# Designing a minibinder against a HicA family toxin

The target is a type II toxin-antitoxin system HicA family toxin.

Target sequence: MRLPPELRSITVRELCAALERDGFVLDRQRGSHRVYYNPQDKRRVVIPYHRPGATLPYGTLKGIISDLGWTEEDFKRLKLL

Starting binder: MKERLSVEEAEELLKAEFRSLRRRARNDELTEEELFAEVDRLAEEAAEYIESSGLSEQEAEELEDRFLRIIARRFLAILNVMEEQREERERRRQ

Modelled complex:
Amino acid sequence: MRLPPELRSITVRELCAALERDGFVLDRQRGSHRVYYNPQDKRRVVIPYHRPGATLPYGTLKGIISDLGWTEEDFKRLKLL
Amino acid sequence: MKERLSVEEAEELLKAEFRSLRRRARNDELTEEELFAEVDRLAEEAAEYIESSGLSEQEAEELEDRFLRIIARRFLAILNVMEEQREERERRRQ
């Protein structure tokens, strides 16, 4: 899926907030990484978090979103759009 | 004397490091603390490789993207292996 252009400007911090809105909890934070876990469906993701005010490279962001299974409807629901 | 790795060699070295970590995790030879420390070290080494490569800003961003994707996916896979092992040990204790 090609990401809406507006998503390229979201920060890592905003992505993590969206994860929490989607039912993920911060499972671990060590060093430069956060691990988020959704106990409802057992999805787990790893987020680089050493620069939470920065954006992620496009392919990295797209890969994370693909692994999460988020669609354009989810972007609106999760306040990323 | 150490020659500079090509991008492909650096990428393969990074993948090989994760193969080693995964093997150690499967063999119960890796703690979570060690995994996180190794991932941080590998991410820093990847950043240093990019910084020393003389790449344009765009080329550096593209290479950062490649390395971060490898790290994110391989790290998650190893965490899942370790979580499954922890769950299996818990079942055996019960």

All structures and binding effects here are computed predictions, not experimental findings.

## Step 1: Glu33Lys, Phe36Val, Arg69Lys

With these changes, the binder is predicted to bind far worse than the starting baseline, and cannot be placed reliably. Phe36 originally rests against target Arg28, Arg30 and Val35, Arg69 meets target Gly59 and Thr60, and Glu33 has no steady partner. Shrinking the ring and adding positive charge near arginines are both plausible causes.

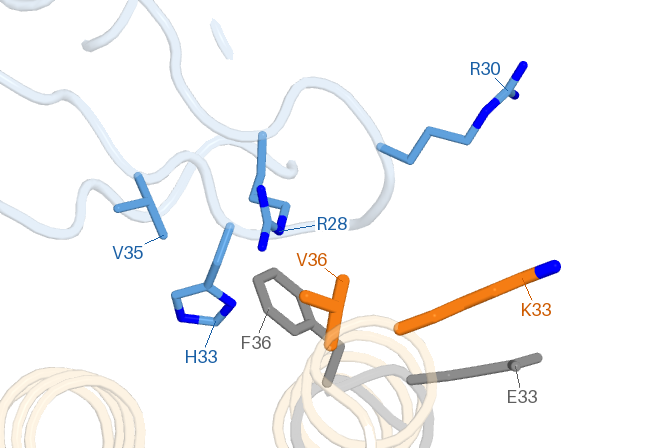
Phe36Val and Glu33Lys near target Arg28, Arg30, His33 and Val35, with old side chains gray, new ones orange and target residues blue. These views use one predicted model apiece and draw its polar contacts as dashes; only those that persist from model to model count as bonds in the text.

## Step 2: Glu51Ala, Phe75Ala

The predicted effect is a decrease in binding. Position 51 has no lasting contact either way, whereas Ala75 gives up the ring's contacts with target His33 and Val46. Binder Phe36 picks these up but leaves target Arg28, suggesting that it cannot replace the missing bulk.

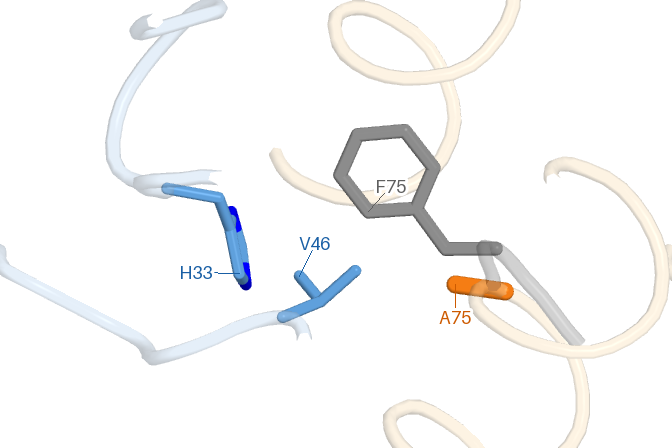
Phe75Ala beside target His33 and Val46.

## Step 3: Phe36Gln, Leu79Gln

Modelled affinity stands far below the baseline's, with no dependable binding arrangement. Both original side chains cover target Val35, and polar amides probably suit that greasy surface poorly.

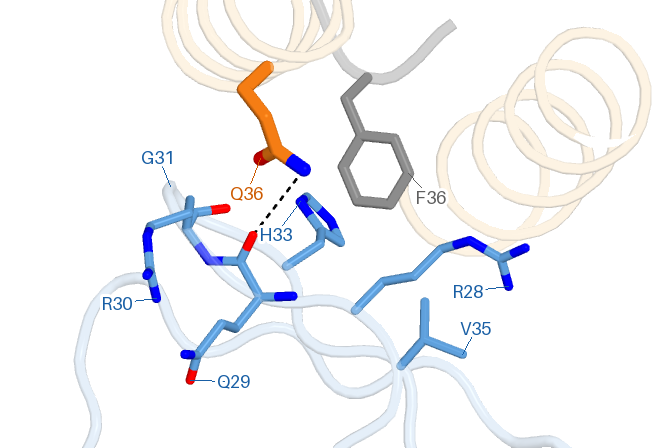
Phe36Gln near target Arg28, Arg30, His33 and Val35.

## Step 4: Glu32Val

Once valine is introduced, the binder is expected to hold the target much more loosely, and its position becomes uncertain. Glu32 forms salt bridges with target Arg28 and Arg30. Valine offers neither charge nor side-chain hydrogen bonding, which likely explains the loss.

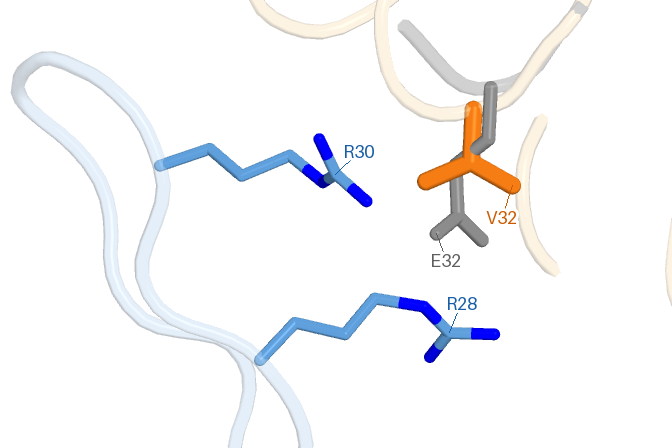
Glu32Val, overlaid on the earlier pose, with target Arg28 and Arg30.

## Step 5: Glu32Gln, Ile71Phe

Predicted affinity comes out about even, so the baseline stays. Gln32 trades the salt bridges for a hydrogen bond to target Arg28, while Phe71 lies against target His33, which isoleucine only grazes. Binder Glu83 also loses its bridge to Arg28. A polar group may suffice at 32, or the new ring may offset a loss.

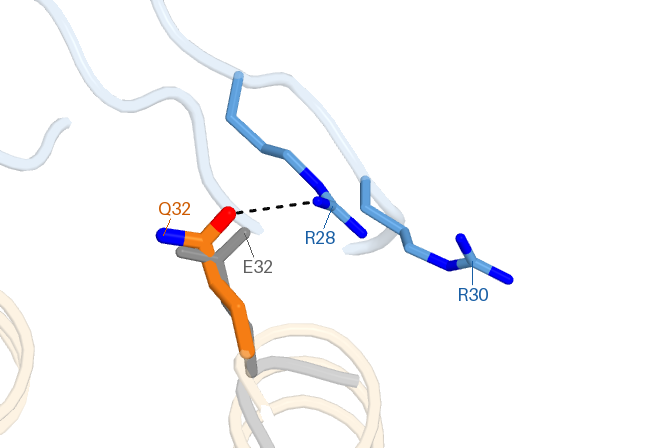
Glu32Gln beside target Arg28 and Arg30.

## Step 6: Ala72Lys, Phe75Tyr

This pair leaves the binder with far worse predicted binding and no trustworthy placement. Ala72 just reaches target Val46, and Phe75 lies against Val46 and His33. A long, charged lysine may crowd this patch, or tyrosine's hydroxyl may be awkward to bury.

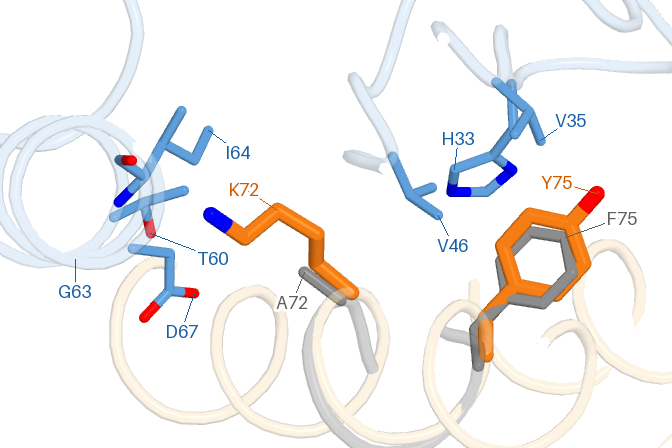
Phe75Tyr and Ala72Lys, overlaid on the earlier pose, near target His33, Val35, Val46 and Thr60.

## Step 7: Asn80Asp

The computed result is a drop in binding. Asn80 hydrogen-bonds to target Arg44, but aspartate only brushes it despite the complementary charge. Binder Asp65 also loses contact with target Pro57 and its bond to the Thr60 backbone, so the interface may shift unfavorably.

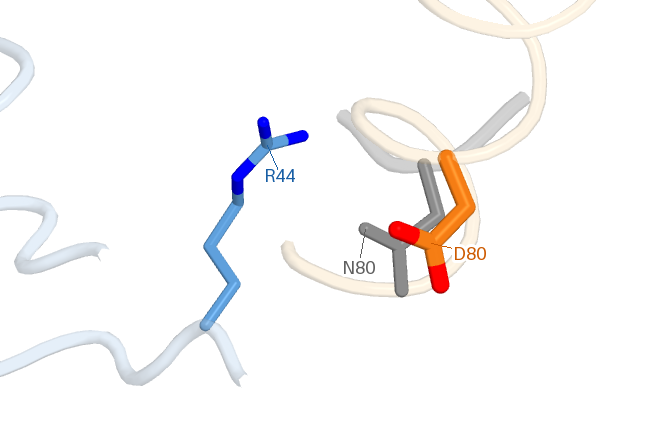
Asn80Asp beside target Arg44.

## Step 8: Phe36Leu, Arg69Lys

Affinity after these changes is predicted to fall below the baseline's. Leu36 keeps target Arg30 but loses Arg28 and Val35, while Lys69 keeps target Gly59 but loses Thr60. Both replacements preserve the general chemistry yet cover less of the target, which may be the cost.

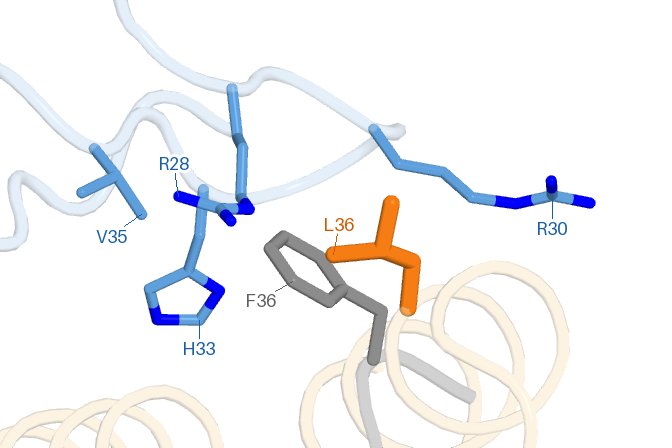
Phe36Leu near target Arg28, Arg30, His33 and Val35.

## Step 9: Glu32Arg, Glu83Arg

With both charges reversed, the modelled binder grips far more weakly and finds no reliable position. Both glutamates pair with target Arg28, and Glu32 also with Arg30. Arginines probably turn that attraction into repulsion.

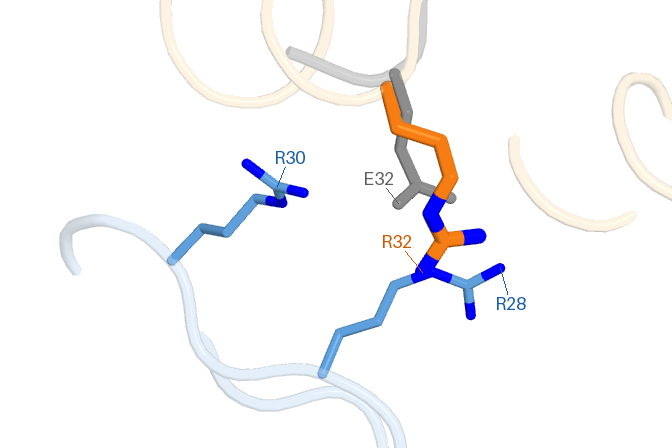
Glu32Arg, overlaid on the earlier pose, with target Arg28 and Arg30.

## Step 10: Phe36Trp, Val39Thr

This variant comes out behind the baseline in predicted affinity. Trp36 retains target Arg30 and Val35 but exchanges Arg28 for His33, and Thr39 loses valine's faint contact with His33. Binder Asp40 also loses its hold on target Gly31 and the Ser32 backbone, perhaps because the larger ring disturbs the fit.

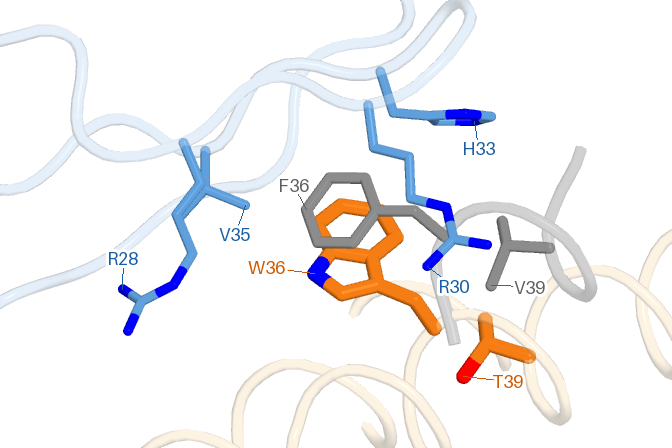
Phe36Trp and Val39Thr near target Arg28, Arg30, His33 and Val35.

## Step 11: Phe36Trp, Asp65Asn, Leu68Val

Here the binder ends up with far worse expected binding and an unresolved placement. In the baseline, Asp65 hydrogen-bonds to target Thr60 and the backbone of Gly59 and Thr60, while Leu68 leans on target Pro57. A carboxylate suits the exposed backbone amides at the start of a helix, so asparagine may weaken this anchor. The shorter valine and bulkier tryptophan could also contribute.

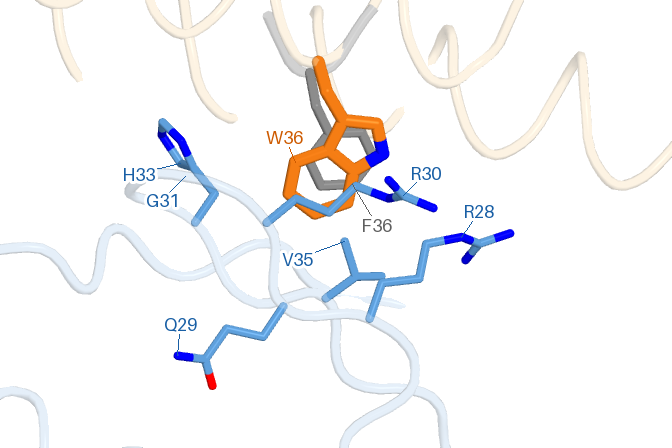
Phe36Trp, overlaid on the earlier pose, near target Arg28, Arg30, His33 and Val35.

## Step 12: Arg69Gln, Leu76Val, Asn80Asp

The prediction is an increase in binding, and all three changes enter the baseline. Gln69 keeps arginine's contacts with target Gly59 and Thr60, Val76 keeps target Val46 while trading Arg44 for Val45, and Asp80 now forms a salt bridge with Arg44. Binder Leu79 also reaches Arg44, although Glu83 releases target Arg28.

Asn80Asp alone is unfavorable in step 7, so its value appears to depend on context. The smaller Val76 may leave room for the bridge, but no variant tests this separately.

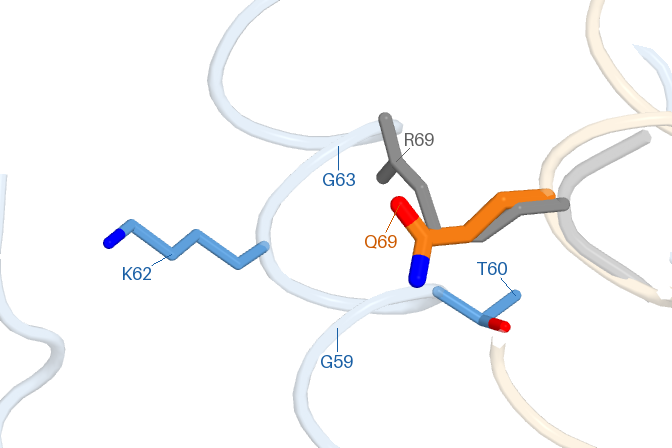
Arg69Gln near target Gly59, Thr60, Lys62 and Gly63.

## Step 13: Asp40Gly, Asp65Val, Gln69Met

Computed affinity lies far below that of the new baseline. Gly40 loses the hydrogen bond to target His33, and Val65 merely touches target Gly59, without aspartate's hydrogen bonds. Met69 moves from Gly59 to target Gly63 while keeping Thr60, and binder Leu68 leaves target Pro57. Removing polar anchors from both binder helices is the likeliest explanation.

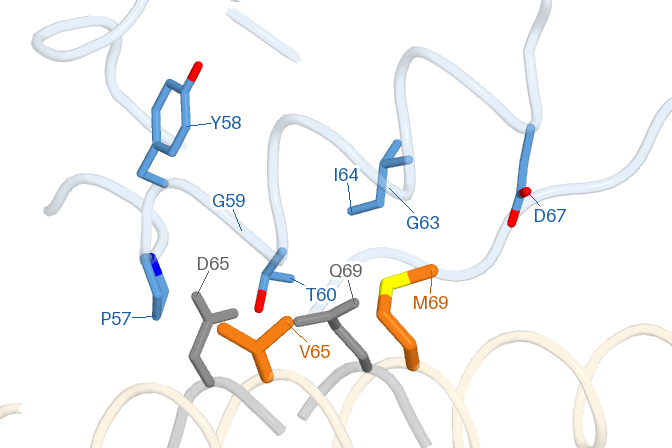
Asp65Val and Gln69Met near target Pro57, Gly59, Thr60 and Gly63.

## Step 14: Ala72Thr

With threonine in place, the binder is predicted to bind more tightly, and the change is carried forward. Ala72 has no steady contact in this baseline, whereas Thr72 meets target Pro48, as binder Leu68 now does too. A small branched side chain seems to fill space that may be too tight for lysine.

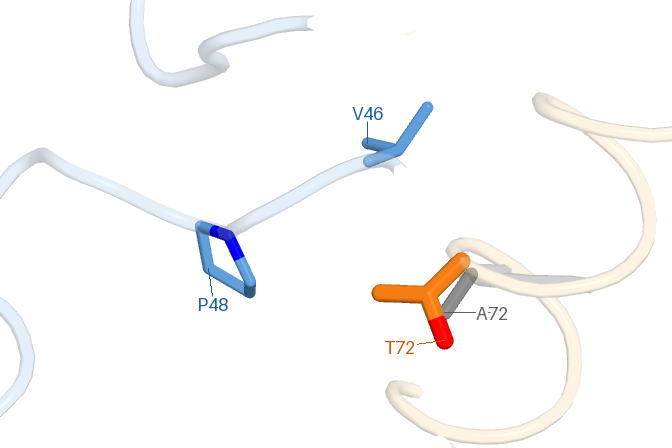
Ala72Thr beside target Val46 and Pro48.

## Step 15: Ala37Asp, Phe75Met

Modelled affinity comes out ahead, and both changes join the baseline. Asp37 forms a salt bridge with target Arg30 where alanine has no steady partner. Met75 gives up target His33 but, unlike alanine in step 2, retains Val46. The bridge is a plausible source of the gain, though neither change is tested alone.

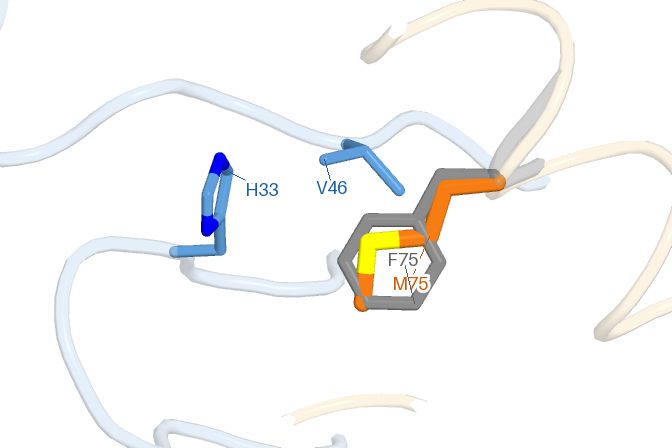
Phe75Met beside target His33 and Val46.

## Step 16: Glu32Ala, Asp37Asn, Asp65Glu

This variant is expected to bind far worse than the baseline, with no credible binding arrangement. Ala32 and Asn37 remove the charges that pair with target Arg28 and Arg30. Glu65 keeps its charge but may be too long for the hydrogen bonds to target Gly59 and Thr60.

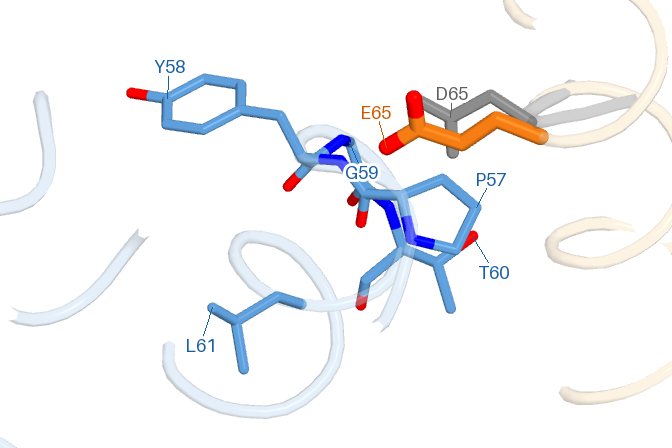
Asp65Glu, overlaid on the earlier pose, near target Pro57, Gly59 and Thr60.

## The final design

The best design, from step 15, carries Ala37Asp, Arg69Gln, Ala72Thr, Phe75Met, Leu76Val and Asn80Asp. It is predicted to bind far better than the starting design, and its interface is modelled with confidence.

Final binder: MKERLSVEEAEELLKAEFRSLRRRARNDELTEEELFDEVDRLAEEAAEYIESSGLSEQEAEELEDRFLQIITRRMVAILDVMEEQREERERRRQ

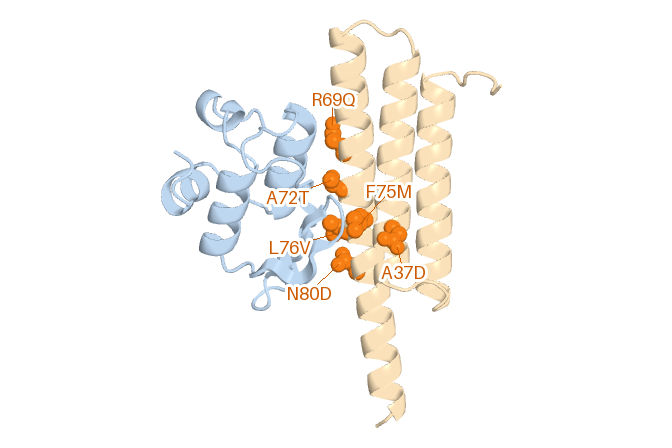
The final complex, with the target pale blue, the binder pale orange and side chains that differ from the start as orange spheres.

## What the target wants

The predictions favor acidic partners for the target's arginines: binder Glu32 for Arg28, Asp37 for Arg30, and Asp80 for Arg44, the last only alongside Gln69 and Val76. They also favor keeping binder Asp65 against target Gly59 and Thr60, and Asp40 against target His33. Binder Arg73 pairs with target Asp67, though it is never varied.

The nonpolar surface around target Val35, Val46, Pro48 and Pro57 appears to need well-sized side chains: phenylalanine at binder position 36, leucine at 68 and 79, threonine at 72, methionine or phenylalanine at 75, and valine at 76.

The predictions argue against positive charge facing target Arg28 and Arg30, a nonpolar residue at binder position 32, lysine at 72 and alanine at 75. Every variant replacing binder Phe36 or Asp65 also fares worse. Most of these warnings come from combined changes, so blame on any one residue remains an inference.